The target is Avd, a protein of bacterial diversity-generating retroelements.

Target sequence: MKESPIFVKTYDYTKWLLEHTIKFPKSQRFVMAKRVEEAALNFHDLLLLAVKEDKDKKAVLNQASFELERLKHYMRLCKDLNIISLNQYEFSSKEIVGIGRLLGGWLKKLQ

Starting nanobody, numbered sequentially along the chain: QVQLVESGGGVVQTGDSLMLSCTVSGHSSSFLNMGWFRQTPRKQREFVAAIIVSSGDTIYGNSVKGRFTVSRDNAKNMVYLRMNSLKPEDTAVYFCAVRVLRPSSSGRLELSDYWGQGTQVTVSS

Predicted structure:
């Protein structure tokens, strides 16, 4: 069975993010790497959980939507603090929007 | 079971060049980055340079960009750091590092960093 687009895009985005957060400052004032990494990993894990849930699937996907929104806000802050480049922010924003559209479609099917 | 061994450190003069090597043992298709960090006694570890394994793209810390070059020997599973135009501020213990992304038994993604023992680089004025 071919893997659905949301899982492919989420894995590819998470991999890209983790490849690039290695440069983030690890000092106490720059804890942003942990926050963006956790948001992306949590989002991936919630999508995995949603596949397995019959009863609570919508609630799990709403929680995933919150993690994606958190990630969006943290990436904007990383750009504003010059932790990532404008080009990296634009790529990230495009990918997050695309993943969000797929998540929204999944949620709509559950209504 | 990833093991990293650095070599090539030493004492040099300002303006000199030096090349560090790191042998990476242990097989993993899950490597994300191979690269270098450095640490002085009073500071947190500082990112120096890395290679993204899947693309070969390189990433540099701001303080070394233009002076240092990271490279990899695909055949020998080695990563190198060529350090040019060395300054006293580059004096540090240099650590080889590998970042690994691997699914756990539950399917959750787990991120791990592996480190070598470090090699001292000292740049005299």
């Amino acid at each position: 069975m071919k893997e659905s687009p949301i899982f492919v895009k989420t894995y590819d985005y998470t991999k890209w993010l983790l490849e690039h957060t290695i440069k983030f400052p690890k000092s106490q004032r720059f804890v942003m790497a942990k926050r963006v990494e956790e948001a992306a990993l949590n989002f991936h894990d919630l999508l995995l959980l949603a596949v397995k849930e019959d009863k609570d699937k919508k609630a799990v996907l709403n929680q995933a939507s919150f993690e994606l929104e958190r990630l969006k806000h943290y990436m904007r802050l990383c750009k504003d603090l010059n932790i990532i480049s404008l080009n990296q922010y634009e790529f990230s924003s495009k990918e997050i929007v695309g993943i969000g559209r797929l998540l929204g479609g999944w949620l709509k099917k559950l209504q | 079971q990833v093991q990293l061994v650095e070599s090539g450190g030493g004492v040099v003069q300002t303006g000199d060049s030096l090349m560090l090597s790191c042998t990476v043992s242990g097989h993993s298709s899950s490597f994300l980055n191979m690269g270098w960090f450095r640490q002085t006694p009073r500071k947190q570890r500082e990112f120096v340079a890395a290679i993204i394994v899947s693309s070969g793209d390189t990433i540099y810390g701001n303080s070394v960009k233009g002076r240092f070059t990271v490279s990899r020997d695909n055949a020998k599973n080695m990563v190198y750091l060529r350090m040019n135009s060395l300054k006293p501020e580059d004096t540090a213990v240099y650590f080889c590092a590998v970042r690994v992304l691997r699914p756990s038994s539950s399917g959750r993604l787990e991120l791990s960093d592996y480190w070598g023992q470090g090699t001292q680089v000292t740049v005299s004025s």

All structures and binding effects described here are predicted by computer rather than measured at the bench.

The first mutant carries N33H and I52A. The binder's N33, in CDR1, hydrogen-bonds to the backbone of target E19 and touches I22, while its I52, in CDR2, rests against target E19 and H20. Introducing these edits sharply decreases predicted affinity. The mutant cannot be placed reliably on the target, perhaps because histidine fits the hydrogen bond poorly or alanine leaves a gap.

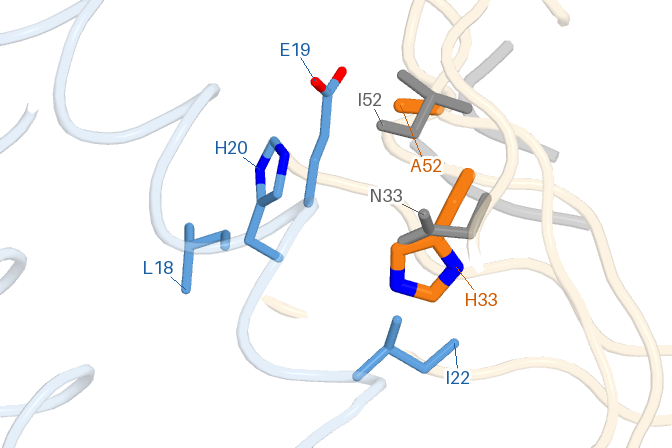
N33H and I52A near target L18, E19, H20 and I22, with old side chains gray, new ones orange and target residues blue. These views use one predicted model apiece and draw its polar contacts as dashes; the discussion ignores those that don't recur across predictions.

Returning to the starting design, the next mutant makes two aromatic edits, I52Y and L101F. I52 lies against target E19 and H20, and L101, in CDR3, against target L18. The computed binding call is a large loss. No dependable pose emerges, and either ring may be too bulky for its site.

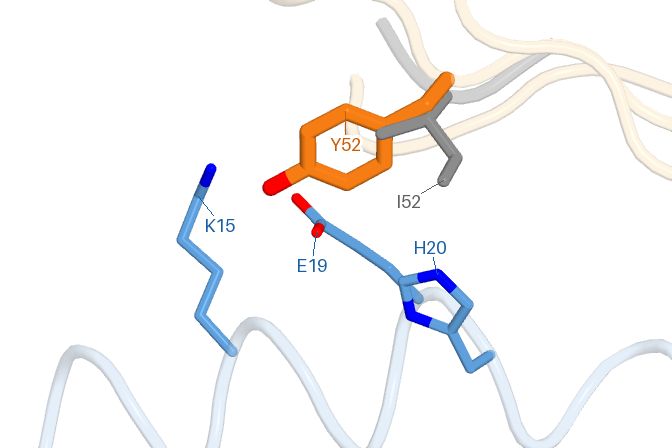
I52Y overlaid on the earlier pose, near target K15, E19 and H20.

R99S and L109W both alter CDR3. R99 hydrogen-bonds to target T21 and the L18 backbone, touches I22 and forms a salt bridge with E37, though it sits near the like-charged K26. L109 nestles against target Y11, L41 and H44. The model says these edits greatly weaken the interface. The binding position becomes uncertain, plausibly because serine lacks arginine's reach and charge, or because tryptophan crowds its neighbors.

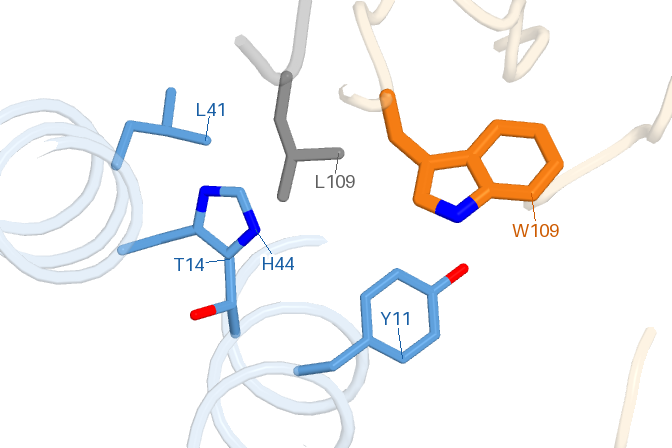
L109W overlaid on the earlier pose, near target Y11, T14, L41 and H44.

Swap in E110L and S112G, at CDR3 positions with no consistent target contact, and the binder is expected to bind about as well as before. The new residues stay clear of the target too, which probably explains the tolerance. The starting design remains the best design so far.

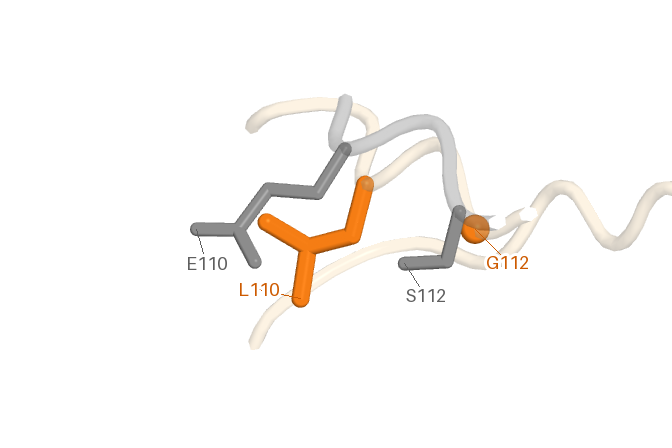
E110L and S112G, with no target residue close enough to draw.

L32H and N33R change adjacent CDR1 residues. L32 leans on target K15, L18 and E19, and N33 bonds to the E19 backbone. This mutant is predicted to bind much more loosely, and its placement is unresolved. Arginine might seem a good match for a nearby glutamate, but a backbone hydrogen bond needs precise geometry that a longer side chain may miss. Histidine also makes position 32 more polar.

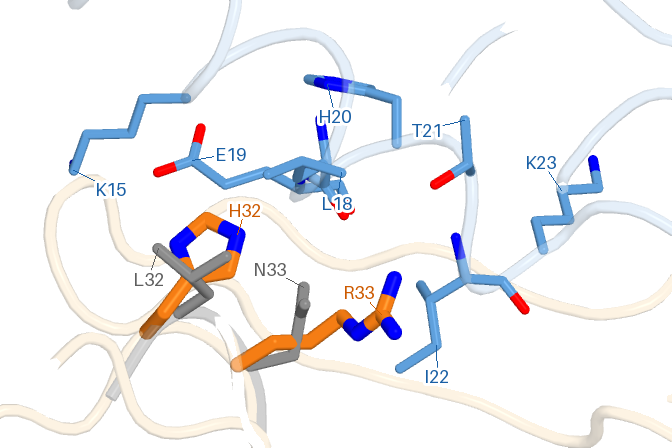
L32H and N33R overlaid on the earlier pose, near target K15 and L18 through K23.

R99M accompanies L109W, replacing the arginine that bonds to target L18, T21 and E37 and the leucine beside target Y11, L41 and H44. Introducing the pair greatly lowers predicted affinity, leaving no trustworthy pose. Methionine keeps much of arginine's length but none of its charge. Since L109W is present again, the effects of the two positions cannot be separated.

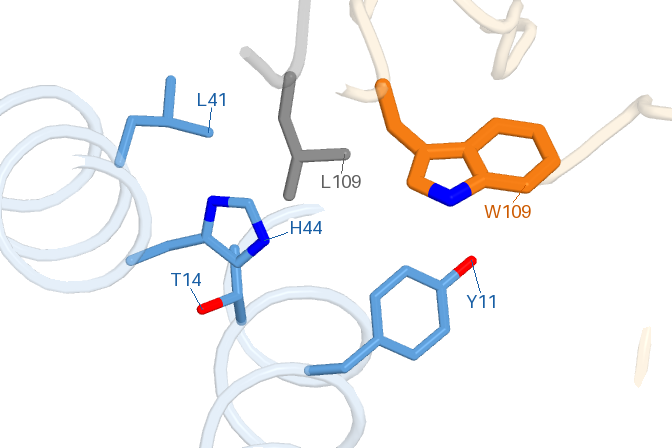
L109W overlaid on the earlier pose, beside target Y11, T14, L41 and H44.

L32G removes the side chain touching target K15, L18 and E19, and R108N replaces a CDR3 arginine that forms a salt bridge with target D45. The modelled binding call is a large loss. The mutant finds no settled position, possibly because it gives up both nonpolar contact and a charge pair.

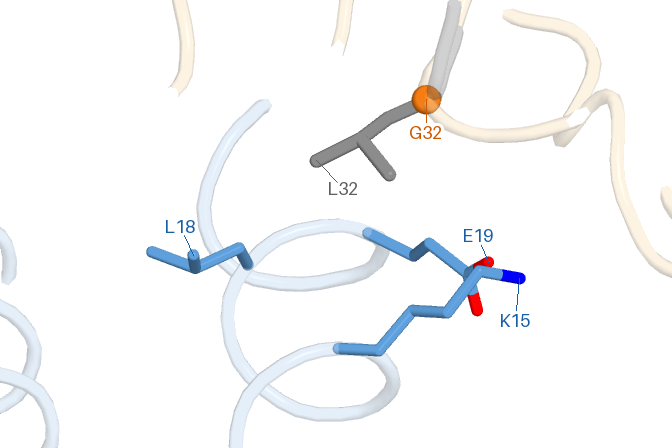
L32G overlaid on the earlier pose, near target K15, L18 and E19.

R99G and R108K edit the arginines that pair with target E37 and D45, respectively. The model says the interface becomes far weaker, and it offers no reliable arrangement. Lysine preserves the charge at 108, so the removal of the whole side chain at 99 is the likelier cause, though neither edit is tested alone.

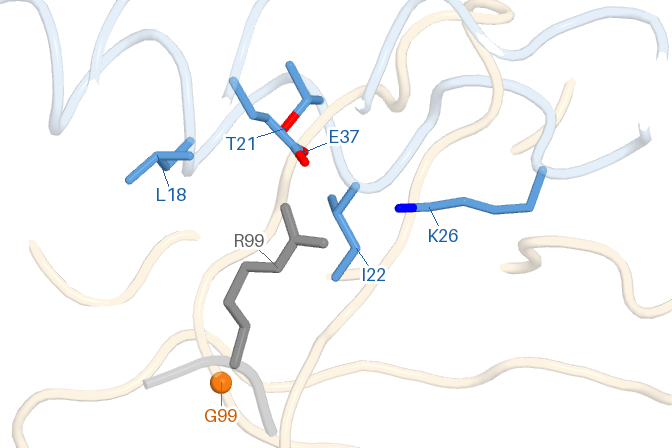
R99G overlaid on the earlier pose, near target L18, T21, I22, K26 and E37.

The binder's S54, in CDR2, hydrogen-bonds to target K15 and E19, and its L101 touches target L18. Swap in S54G and L101I, and the result is a much weaker predicted binder. G54 makes no lasting contact, I101 still meets L18, and the binder's L109 loses target Y11. The missing hydrogen bonds could matter, or isoleucine's branch near the backbone could disturb CDR3.

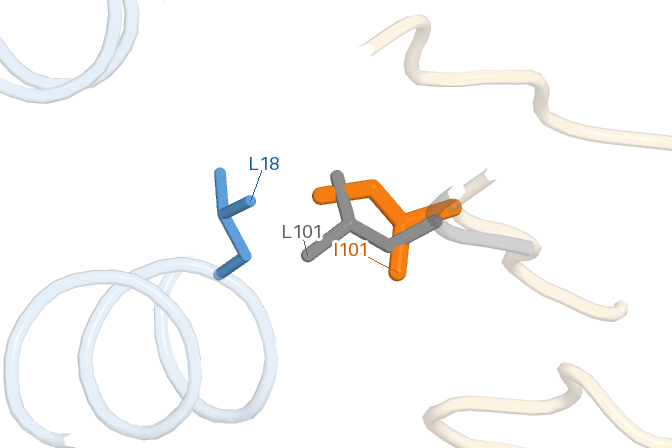
L101I beside target L18.

I52Y returns with L111I, in CDR3. The old residues touch target E19 and H20, and target L18, respectively. The mutant is computed to bind far more loosely, with no clear docking position. Both mutants containing Y52 fare poorly, which suggests limited room there, although each carries another edit.

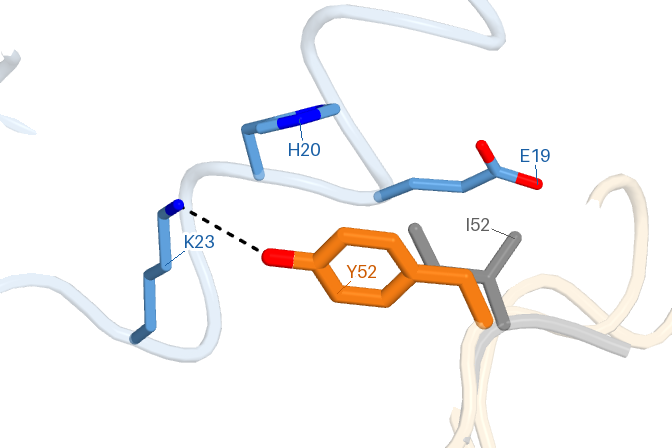
I52Y near target E19, H20 and K23.

G107M enlarges a CDR3 glycine that only grazes target H44 and L48, while R108H replaces the salt-bridge partner of target D45. Introducing them strongly decreases predicted affinity, and the pose is left undetermined. Histidine is shorter than arginine and mostly uncharged, and the loop may also need glycine's flexibility.

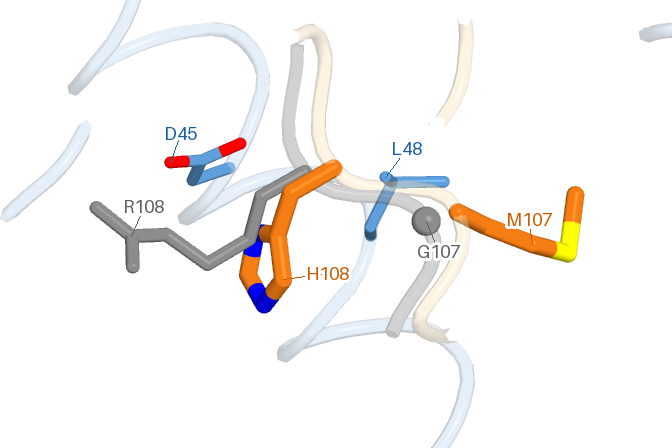
G107M and R108H near target D45 and L48.

L32V and L111M keep both positions hydrophobic. L32 touches target K15, L18 and E19, and L111 also touches L18. The computed binding call is a loss. M111 retains L18, but V32 reaches only E19. Elsewhere, the binder's I52 loses target H20 and its L109 loses target L41. Valine may simply be too short to cover this patch.

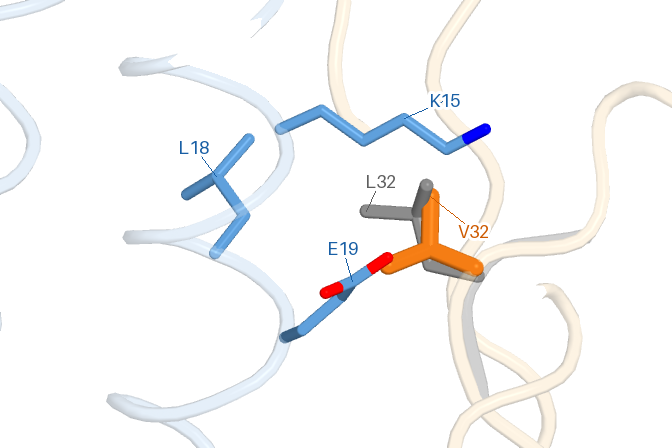
L32V near target K15, L18 and E19.

R99K conserves the charge of the arginine bonded to target L18, T21 and E37, and S106K changes a CDR3 serine that skims target L48 and K52. The model says these edits weaken the interface. K99 keeps the T21 hydrogen bond and E37 salt bridge but loses the L18 backbone bond and I22 contact, while K106 only brushes the like-charged target K52. Charge alone seems not to replace arginine's broad hydrogen-bonding tip.

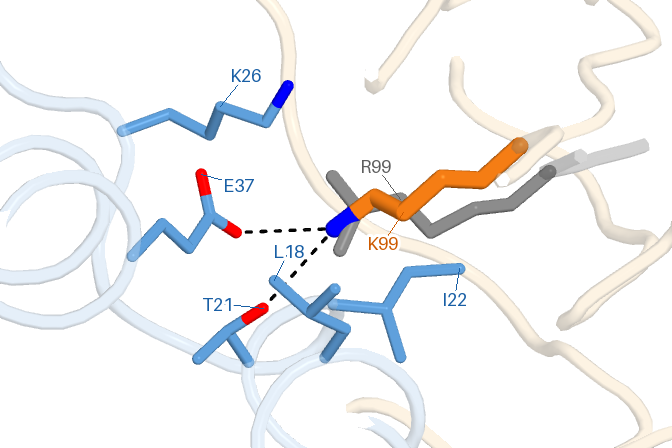
R99K near target L18, T21, I22, K26 and E37.

Swap in L32F and L109R, replacing the leucines against target K15, L18 and E19 and target Y11, L41 and H44, and the binder is predicted to be weaker. Its pose shifts. F32 and L101 now touch target L41, R109 pairs with target D45 and bonds through backbone to N42, and R108 pairs with target E67. However, the binder's N33 loses its hydrogen bond, F37 loses target I22, I52 loses target H20, and D57 approaches the like-charged target E19. The new salt bridges apparently do not repay the disrupted fit.

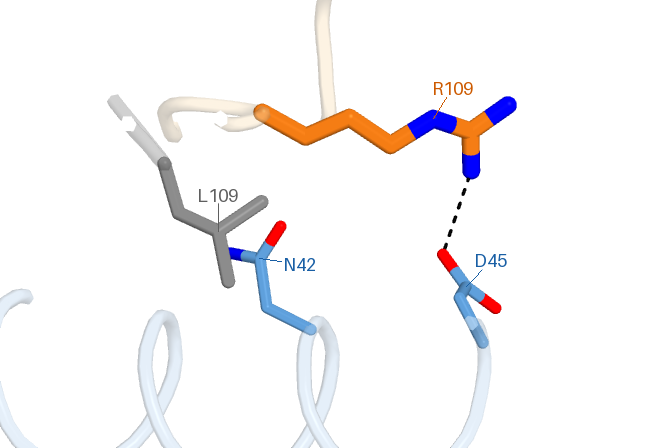
L109R near target N42 and D45, with the old binder overlaid on the new pose.

S54Q and R99N place amides where serine bonded to target K15 and E19 and arginine to target L18, T21 and E37. This mutant is expected to bind much more loosely, and no convincing pose appears. Asparagine is probably too short and lacks the needed charge, though glutamine's added bulk may contribute.

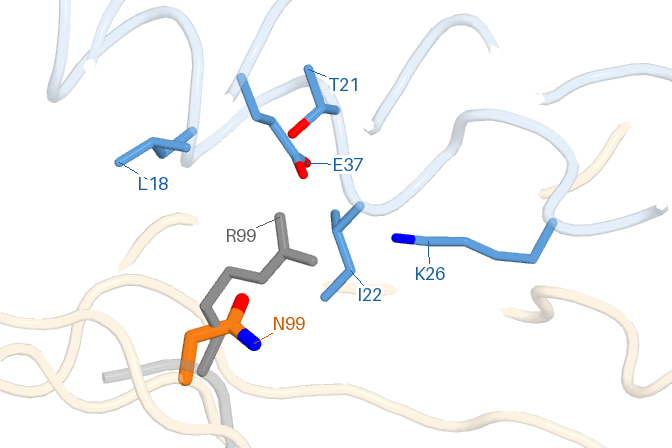
R99N overlaid on the earlier pose, near target L18, T21, I22, K26 and E37.

L32I reshapes the side chain against target K15, L18 and E19, and P103R replaces a CDR3 proline with no regular target contact. Introducing the pair increases predicted affinity. I32 keeps leucine's partners, and R103 reaches target Y11. The binder's L101 also gains target K15, and its L109 gains target T14. Coverage appears to broaden without sacrificing the existing fit, though the credit cannot be divided. Both edits carry forward in the best design so far.

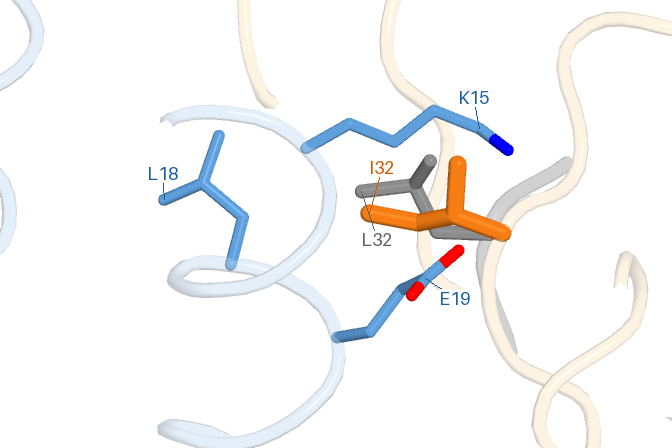
L32I near target K15, L18 and E19.

On this background, S54F and L111W put large rings in place of a serine now bonded only to target E19 and a leucine touching target L18. The computed binding call is a large loss. The mutant has no well-defined position, and crowding at either site is a plausible reason.

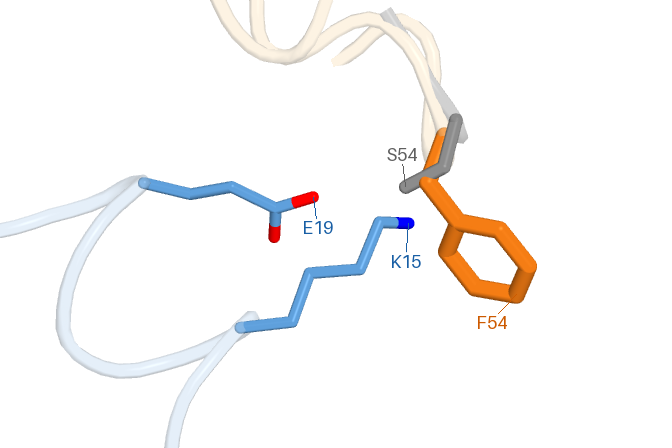
S54F overlaid on the earlier pose, near target K15 and E19.

Also built on L32I and P103R, the next mutant carries S54G and L111K, again replacing the residues that meet target E19 and L18. The model says these edits strengthen the interface, and both are kept. G54 has no sustained contact, but K111 retains L18 and adds a salt bridge to target E37. The binder's R99 now also rests against target L18, and L101 gains target Y11. Lysine likely suits this spot because its carbon chain covers the leucine while its charged tip reaches the glutamate. Serine at 54 is dispensable here, which casts suspicion on L101I in the earlier S54G mutant, although the backgrounds differ.

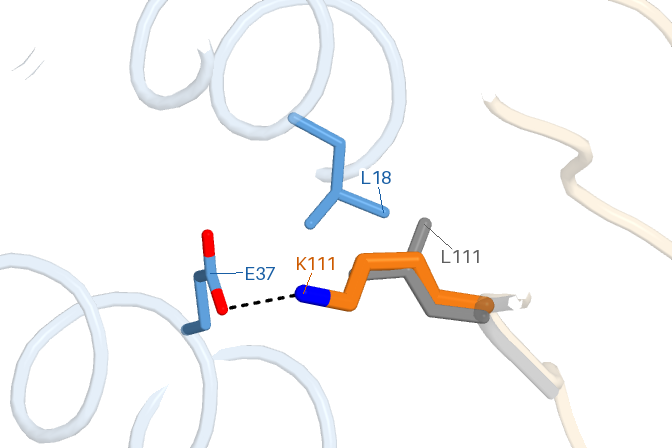
L111K beside target L18 and E37.

The best design overall combines L32I, S54G, P103R and L111K. It is predicted to bind far better than the starting nanobody, with moderate confidence in the modelled interface.

Final sequence: QVQLVESGGGVVQTGDSLMLSCTVSGHSSSFINMGWFRQTPRKQREFVAAIIVGSGDTIYGNSVKGRFTVSRDNAKNMVYLRMNSLKPEDTAVYFCAVRVLRRSSSGRLEKSDYWGQGTQVTVSS

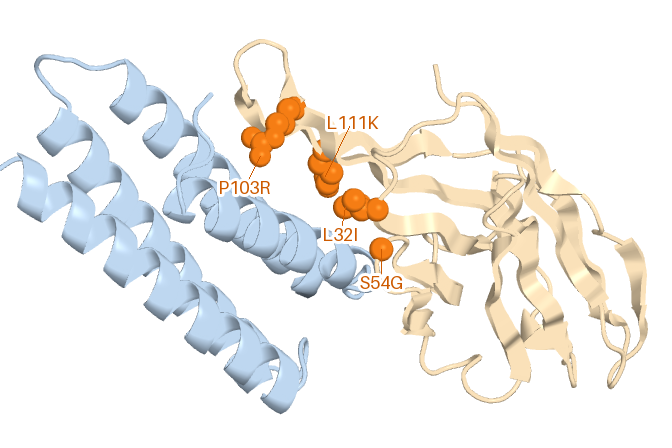
The final complex, with the target pale blue, the binder pale orange and side chains that differ from the start as orange spheres.

The predictions favor a binder that covers this largely helical surface with medium-sized hydrophobic side chains. I32 and L101 cover target K15 and L18, I52 meets target E19 and H20, and L109 lies against target Y11, T14 and H44. The framework's F37 and F47 cover target I22, F47 and I59 meet target K23, and a compact N33 bonds to the target's E19 backbone.

They also favor long, positive side chains facing the target's acids: R99 and K111 at E37, and R108 at D45. Arginine looks especially suitable at 99, where it also bonds to target T21 and the L18 backbone, and R103 extends coverage to target Y11.

Because every edit was tested with a partner, these preferences remain inferences. The predictions argue against aromatic replacements at 32, 52, 54, 101, 109 and 111, shortening the side chains at 32, 52, 99 or 108, and adding charges that displace the existing fit.